Side-chain replacements in an antibody Fv against a Roseovarius DUF6894 family protein

The surface covered by the antibody combines a helical face, rich in acidic side chains and interrupted by leucine and isoleucine, with neighbouring loops and a little strand. It belongs to a DUF6894 family protein from Roseovarius, and the sequence shown may be a single domain. All structures and binding effects described here come from computation, not laboratory measurement.

Target sequence: MAHFYFDVNDGRKRSVDDYGVTYNIKDEAKQAAMRELSLIIRDDLPDGERANYVVTVRDETSTPIYVVMAAVMGESLLEYT

Starting Fv: VH: QVQLVQSGAEVKKPGSSVKVSCKASGGFTYYLRISWVRQAPGQGLEWMGWIKPSRDKTNYAQKFQGRVIITADESSNTAYMELNSLKSEDTAVYYCAKLSYLPSPDDPGSYGIALDIWGQGTMVTVSS VL: DIVLTQTPLSLPVSLGDQASISCRSSQSLLNSYGDTNLHWYLQKPGQSPKLLIYKVSDRFSGVPDRFSGSGSGTDFTLKISRVEAEDLGVYFCSQVLDLESVTFGAGTKLELK

Folding the sequences together gives this model.
């Protein structure tokens, strides 16, 4: 059992996780970071055409142990291409 | 475990304003939305709006648009609800609650969006 | 606006009874992700509401299995298989279709005969 923290940087600012979540092993925390990223995309992207997200997993010593990131870019294809 | 702790009861005169605070003991995570819900004595629950502090985004119920202001201070992990131009019918208990994505046990890619953690409530009495 | 209609508004029971509460929505609660965000809350006297059931049938952490939810589309039901004293209070259904609004039913008071 270990406690992990999930920080989010959305390209505008960094949200630091002071609460954290307990998992049995580190691989569960990595999977959780991937799911968190997909939820961020689901929740935020109706608001814009470009986004960059970085989810950083920290352990109990505040050491980063895993990072997952995504970039999403939309562009209008108006009358012509 | 996240707890939401609200400010104390208030007595206000008609026409004045009230500002209720809600502190999140686990801090403001990226997903956090704080919702405000009120309950008049002996009546049901009425949603007022929410704030997502990470995006500085608010959404207000139509009934309260123009009278309610919901704000947040990330440095103190506190959300605020201010209700203006108070009337006697605004006498109620005001709750903050965390609006969260909750995973489905049988389907990991499926989520509920629900008010899972509630503050203790703040009684606001509006009387002349 | 989505309207949730609960029936009955008052449900007198004896301890050990089975109880059933209905919630009907003015429109389908199925969202574009295939999820139905219909939830049930219990408010005991003098307390804040507590989440019991989310997404129609999923029990929240610590909720006993005597509580079950069912339904689809516009018609939803909460059942209590054997009412205990701690189950007394007011039950609300609630919807969160797409984060644009949250609405509640008027409540059903579960009380002793």
């Amino acid at each position: 059992m270990a406690h992990f923290y999930f920080d989010v940087n959305d390209g505008r600012k960094r949200s630091v996780d002071d609460y954290g979540v307990t998992y049995n092993i580190k691989d569960e925390a990595k999977q959780a970071a991937m799911r968190e990223l997909s939820l961020i995309i689901r929740d935020d992207l109706p608001d814009g055409e470009r986004a960059n997200y970085v989810v950083t997993v920290r352990d109990e010593t505040s050491t980063p142990i895993y990072v997952v990131m995504a970039a999403v870019m939309g562009e209008s294809l108006l009358e012509y291409t | 475990q996240v707890q939401l702790v609200q400010s104390g009861a208030e007595v206000k005169k008609p026409g004045s304003s009230v500002k209720v605070s809600c502190k999140a003991s686990g801090g403001f995570t990226y997903y956090l939305r704080i919702s405000w819900v009120r309950q008049a004595p002996g009546q049901g629950l009425e949603w007022m709006g929410w704030i997502k502090p990470s995006r500085d985004k608010t959404n207000y119920a139509q009934k309260f648009q123009g009278r309610v202001i919901i704000t947040a201070d990330e440095s103190s992990n506190t959300a605020y609800m201010e209700l203006n131009s108070l009337k006697s019918e605004d006498t109620a208990v005001y709750y903050c609650a965390k609006l969260s994505y909750l995973p489905s046990p049988d389907d990991p890619g499926s989520y509920g969006i629900a008010l899972d953690i509630w503050g203790q409530g703040t009684m606001v009495t509006v009387s002349s | 606006d989505i309207v949730l209609t609960q029936t009955p508004l008052s449900l007198p029971v004896s301890l050990g009874d089975q109880a059933s509460i209905s919630c009907r929505s003015s429109q389908s609660l199925l969202n574009s992700y295939g999820d139905t965000n219909l939830h049930w809350y219990l408010q005991k006297p003098g307390q804040s509401p507590k989440l019991l059931i989310y997404k129609v049938s999923d029990r929240f952490s610590g909720v006993p299995d005597r509580f079950s939810g069912s339904g689809s589309g516009t018609d939803f039901t909460l059942k209590i298989s054997r009412v205990e004293a701690e189950d007394l209070g007011v039950y609300f259904c609630s919807q969160v279709l797409d984060l644009e609004s949250v609405t509640f039913g008027a409540g059903t008071k579960l009380e002793l005969k």

Numbering is sequential along each chain and follows no antibody scheme. Binder residues are marked heavy or light, and residues with neither label belong to the target. Each step modifies the best design so far, called the parent.

In the starting model, heavy Tyr30 and Tyr31 of CDR-H1 lie against Ile40 and its neighbours, while heavy Tyr101 and Tyr111 of CDR-H3 cover Leu39. Heavy Arg33, Lys52, Arg55 and Lys57 face the acidic group of Asp10, Asp43, Asp44 and Asp47. Light Tyr33 and Asp35 meet Arg42.

The first step combines heavy Thr29→Met in CDR-H1 with heavy Arg55→Lys in CDR-H2, and predicted binding is on par with that of the parent. Heavy Thr29 only grazes Asp17, and methionine finds no lasting partner. Lysine gives up the arginine's salt bridges to Asp10 and Asp44, but escapes the like charge of Arg12, bonds to the Asp44 backbone and pairs with Glu49. The pose shifts, and gains and losses may cancel. The parent is retained.

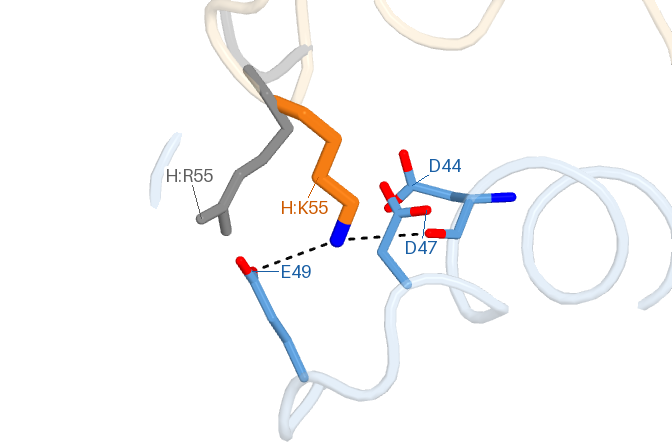
Heavy Arg55→Lys near Asp44, Asp47 and Glu49, with the old binder laid onto the new pose, the old side chain gray, the new one orange and target residues blue. These views use one predicted model apiece and draw its polar contacts as dashes; the description keeps to bonds found in a majority of the models.

With light Asp35→Glu in CDR-L1, the variant outperforms the parent in modelled binding. Both acids form a salt bridge with Arg42, so the extra methylene probably lets the carboxylate meet the arginine more comfortably. Elsewhere, heavy Tyr31 gains a hydrogen bond to Glu36, and heavy Val2 loses touch with Tyr19. This variant becomes the parent.

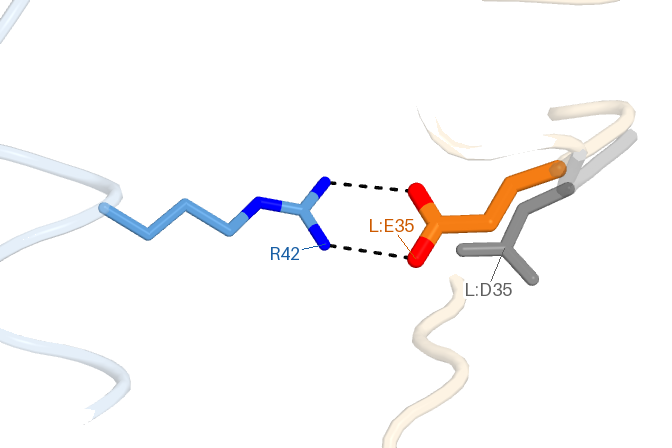
Light Asp35→Glu beside Arg42.

Heavy Tyr30→Met together with heavy Tyr101→Ser appears to lower predicted affinity. Heavy Tyr30 rests against Val8, Ser15 and Ile40 and hydrogen-bonds to Asp10 and Asp44, whereas methionine contacts Phe6, Val8 and Glu36 without those bonds. Serine trades the other tyrosine's hold on Leu39, Arg42 and Asp43 for a hydrogen bond to Glu36. The pose moves, and heavy Tyr31 leaves Leu39 and Ile40. Either replacement could be responsible, and neither is kept.

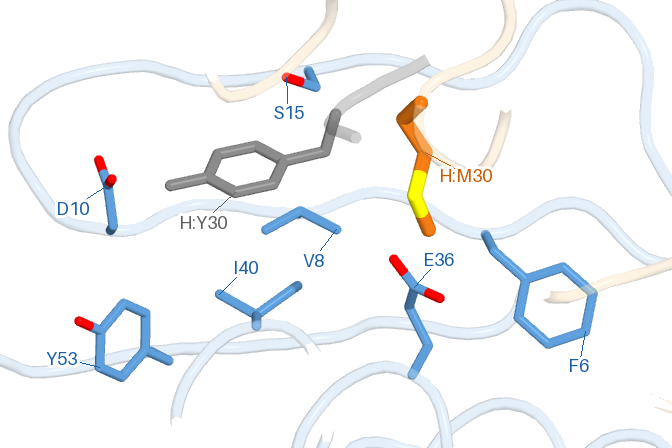
Heavy Tyr30→Met among Phe6, Val8, Asp10, Ser15, Glu36, Ile40 and Tyr53.

The same positions next receive heavy Tyr30→Asn and heavy Tyr101→Leu, and computed binding is far weaker than the parent's. Asparagine merely brushes Asp17, leucine lies against Arg35, and the displaced binder loses the hydrogen bonds from heavy Tyr31 to Glu36. Tyrosine offers both a broad ring and a hydroxyl, and these two steps suggest that at least one of the positions needs that combination. The parent stands.

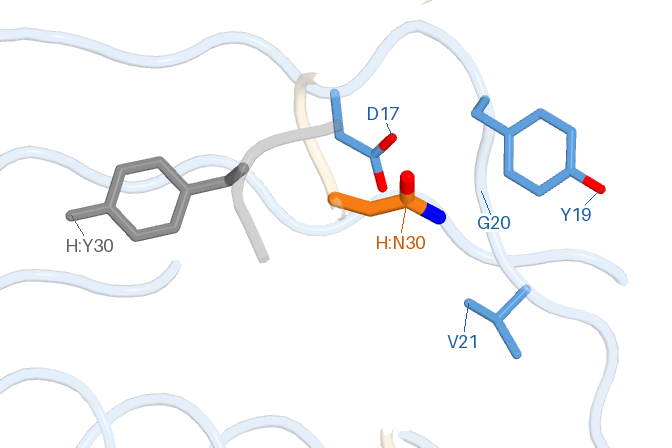
Heavy Tyr30→Asn near Asp17, Tyr19, Gly20 and Val21, with the old binder laid onto the new pose.

The variant carrying heavy Ser54→Gly and light Tyr33→Phe parallels the parent in predicted binding. The backbone hydrogen bond from heavy position 54 to Lys13 fades to a glancing contact, while phenylalanine leans on Arg42 as tyrosine does. Hydrogen bonds from heavy Tyr30 to Asp44 and from heavy Tyr31 to the Glu36 backbone also lapse, with little apparent cost. The pair is not adopted.

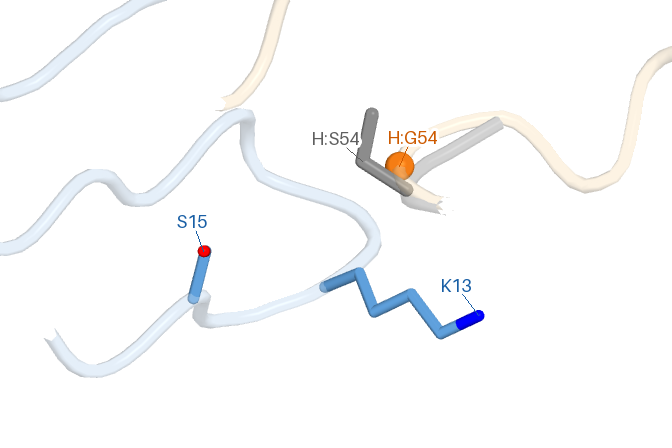
Heavy Ser54→Gly beside Lys13 and Ser15.

After light Glu35→Asn and light Glu100→Leu, expected affinity is far lower than the parent's. The neutral, shorter asparagine cannot form the salt bridge and scarcely reaches Arg42. Light position 100, in CDR-L3, has no stable target contact with either side chain. The lost charge pair is therefore the likelier cause, although an indirect effect of the leucine cannot be excluded. Both are discarded.

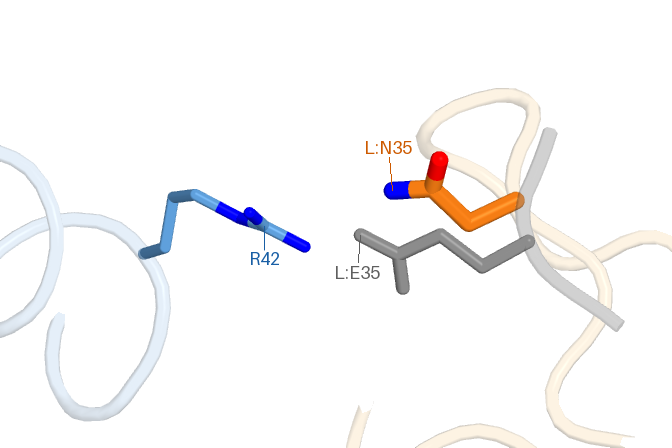
Light Glu35→Asn beside Arg42.

Heavy Lys52→Tyr is assessed alone, and its predicted binding is weaker than that of the parent. The CDR-H2 lysine bridges Asp43 and Asp44, while the uncharged ring makes only marginal contact with them. These adjacent carboxylates seem to need a positive partner here, so the lysine stays.

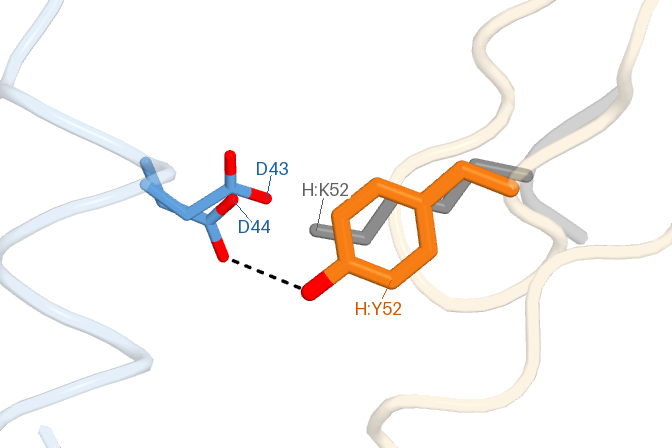
Heavy Lys52→Tyr facing Asp43 and Asp44.

Further along that loop, heavy Lys57→Phe matches the parent in modelled binding. The salt bridge to Asp47 disappears, and the ring hardly meets that residue. This peripheral charge pair may be worth less than those of heavy Lys52, or new contacts of heavy Val2 with Tyr19 and heavy Tyr31 with Asp43 may compensate. The parent is unchanged.

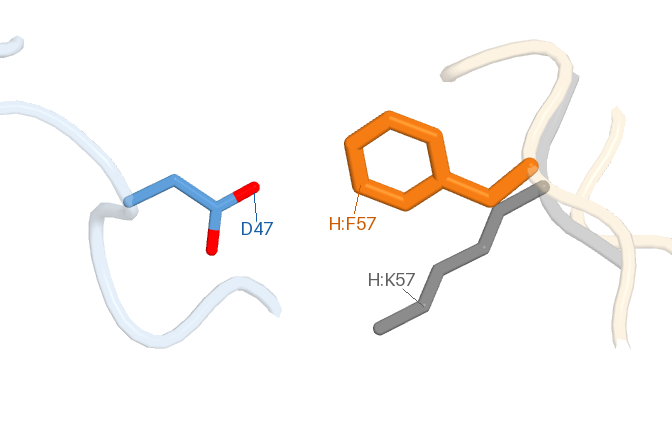
Heavy Lys57→Phe near Asp47.

Pairing heavy Lys52→Arg with light Tyr33→Glu gives a lower predicted affinity. Arginine preserves the salt bridges to Asp43 and Asp44, and glutamate still lies along Arg42, though without forming a salt bridge. Hydrogen bonds from heavy Gln1 to Tyr19 and from heavy Tyr31 to the Glu36 backbone are lost. The contacts at the replaced positions do not explain the decline, and the pair is dropped.

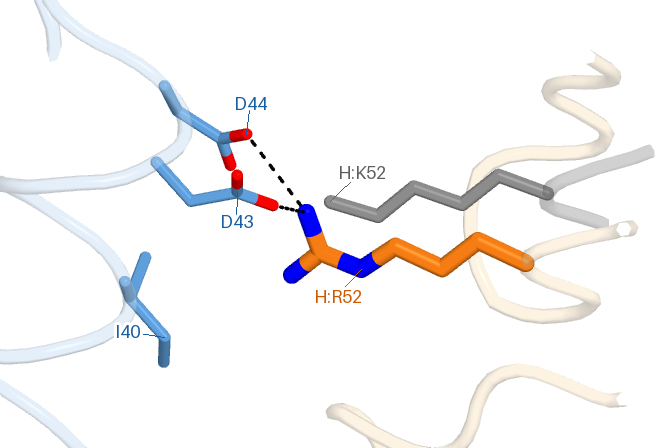
Heavy Lys52→Arg near Ile40, Asp43 and Asp44.

Light Tyr33→Phe by itself leaves computed binding level with the parent's. The ring remains against Arg42, which suggests that the hydroxyl contributes little. Tyrosine is retained.

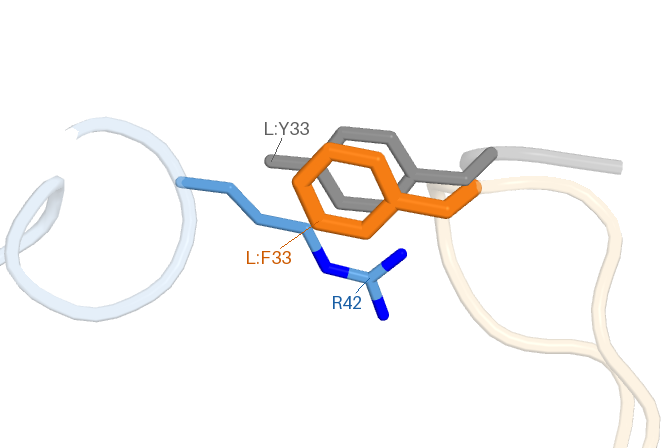
Light Tyr33→Phe beside Arg42.

The heavy Thr29→Glu and heavy Tyr31→Val variant falls far short of the parent in predicted binding. In the parent, heavy Thr29 has no steady partner, while heavy Tyr31 bonds to Glu36 and covers Leu39 and Ile40. The variant cannot be placed reliably, so its contacts are unknown. Valine may be too short for that patch, or glutamate may be repelled near Asp17 and Asp18. Neither is carried forward.

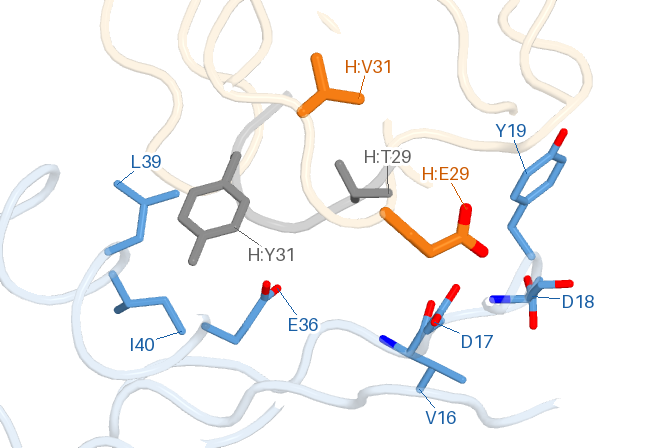
Heavy Tyr31→Val and Thr29→Glu laid onto the parent's pose, near Val16, Asp17, Asp18, Tyr19, Glu36, Leu39 and Ile40.

With heavy Gly26→Tyr and heavy Tyr31→Trp, both in CDR-H1, modelled affinity appears higher than the parent's. The new tyrosine settles against Tyr19, which glycine only skims. Tryptophan keeps a hydrogen bond to Glu36, covers Leu39 and Ile40, and extends to Asp43. Heavy Pro108 also meets Arg35, although heavy Tyr30 loses its bond to Asp10 and its contact with Ser15. Added contact area plausibly explains the gain, but it cannot be assigned to either replacement. Both enter the new parent.

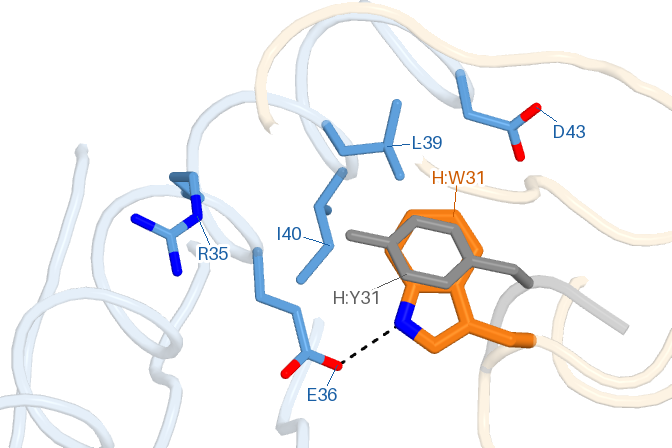
Heavy Tyr31→Trp among Arg35, Glu36, Leu39, Ile40 and Asp43.

For heavy Gly109→Tyr in CDR-H3, predicted binding is on par with that of the parent. The ring reaches Arg35, where glycine has no persistent contact, but leaning on a flexible arginine at the edge of the site may bring little. Glycine remains.

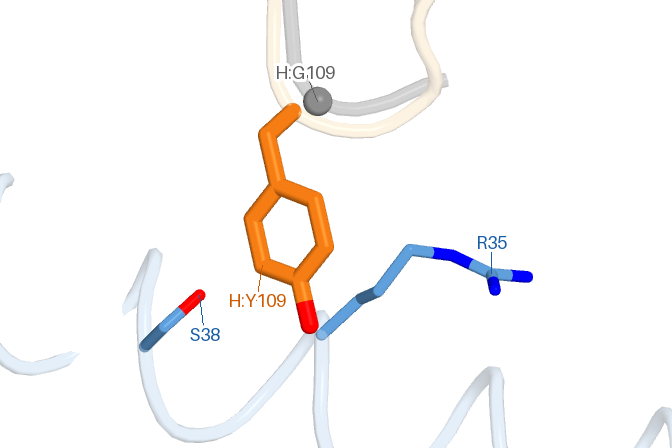
Heavy Gly109→Tyr near Arg35 and Ser38.

The heavy Trp31→Leu variant surpasses the parent in computed binding. Leucine gives up Glu36 but keeps Leu39, Ile40 and Asp43. Meanwhile, heavy Tyr30 regains Asp10 and Ser15, and heavy Tyr26 extends to Asp18. Leucine seems long enough to cover the hydrophobic patch and compact enough to let its neighbours settle, and the bond to Glu36 appears dispensable. This variant becomes the parent.

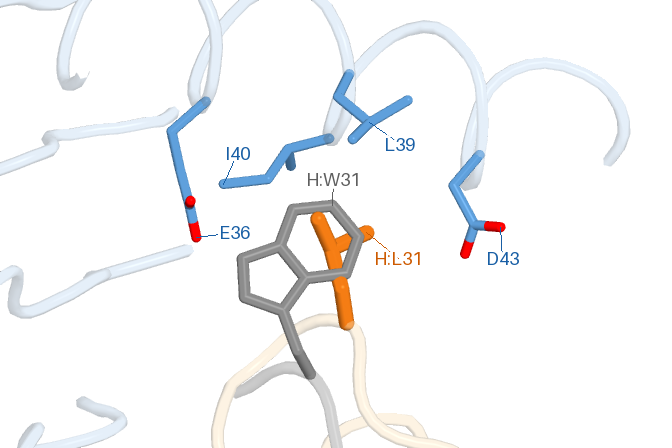
Heavy Trp31→Leu among Glu36, Leu39, Ile40 and Asp43.

When heavy Gly109→Tyr is applied to this parent, predicted affinity seems the same. The tyrosine again rests on Arg35, so this added contact brings no clear benefit in either background. It is not kept.

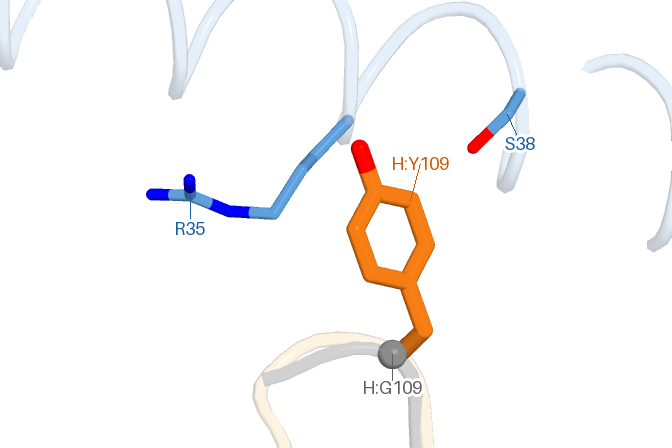
Heavy Gly109→Tyr in the heavy Leu31 background, near Arg35 and Ser38.

Heavy Pro103→Glu in CDR-H3 is combined with light Leu99→Lys in CDR-L3, and expected binding is comparable to the parent's. Glutamate forms a salt bridge with Arg35 where proline has no regular contact, and lysine lies closer against Asp43 than leucine does. The cost of taking charged groups out of water may offset these gains. The parent stands.

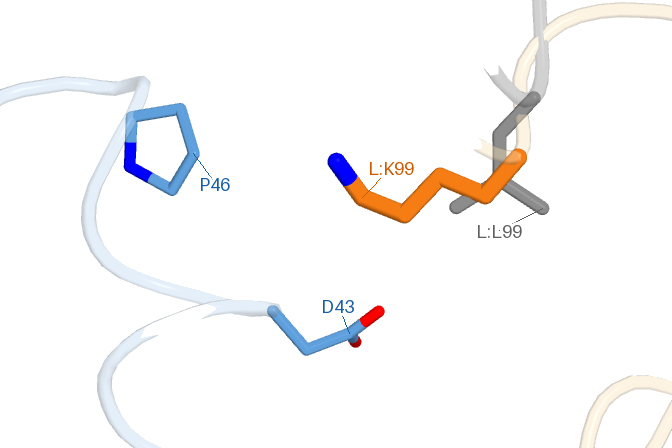
Light Leu99→Lys near Asp43 and Pro46.

The light Tyr33→Trp variant parallels the parent in modelled binding. The indole lies against Arg42 just as the smaller rings do, suggesting that ring size matters little here. The replacement is not adopted.

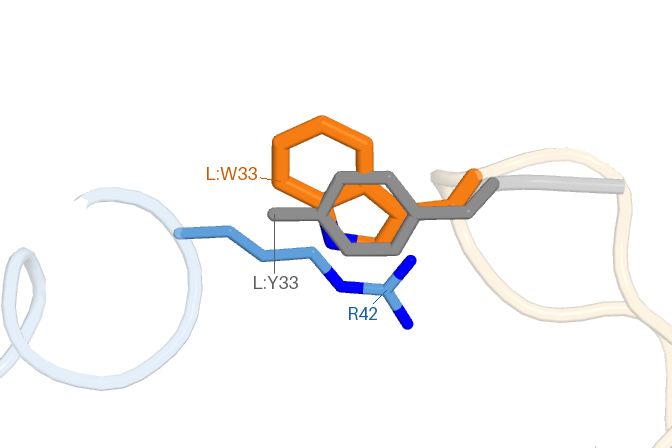
Light Tyr33→Trp beside Arg42.

The best design overall carries heavy Gly26→Tyr, heavy Tyr31→Leu and light Asp35→Glu. Its predicted binding is far stronger than that of the starting Fv, and its interface is modelled with confidence.

Final Fv: VH: QVQLVQSGAEVKKPGSSVKVSCKASYGFTYLLRISWVRQAPGQGLEWMGWIKPSRDKTNYAQKFQGRVIITADESSNTAYMELNSLKSEDTAVYYCAKLSYLPSPDDPGSYGIALDIWGQGTMVTVSS VL: DIVLTQTPLSLPVSLGDQASISCRSSQSLLNSYGETNLHWYLQKPGQSPKLLIYKVSDRFSGVPDRFSGSGSGTDFTLKISRVEAEDLGVYFCSQVLDLESVTFGAGTKLELK

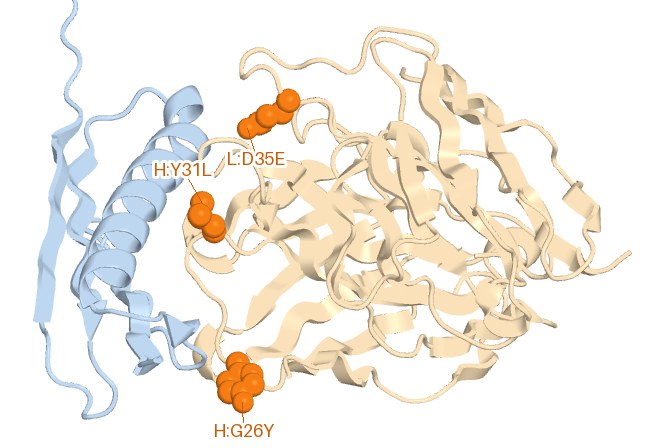
The whole final complex, with the target pale blue, the binder pale orange and side chains that differ from the start as orange spheres.

The predictions favor a binder that covers Leu39 and Ile40 with nonpolar surface and matches the charges around them. At heavy position 31, leucine is preferred to tryptophan. Tyrosines are favored at heavy positions 30 and 101, where they combine ring contacts with hydrogen bonds to aspartates, although they are only tested together. Heavy Tyr26 adds coverage of Asp18 and Tyr19, but its separate contribution is unknown. Asp43 and Asp44 call for lysine at heavy position 52, supported in the model by heavy Arg33 and Arg55. Arg42 is best served by glutamate at light position 35, with any of the three aromatic rings tried at light position 33.

The predictions argue against removing the charge at heavy position 52 and, less directly, at light position 35. They also disfavor replacing both central tyrosines with smaller residues, combining heavy Glu29 with heavy Val31, or combining heavy Arg52 with light Glu33. The salt bridge to Asp47 appears expendable, and extra contacts with Arg35 offer no clear predicted gain.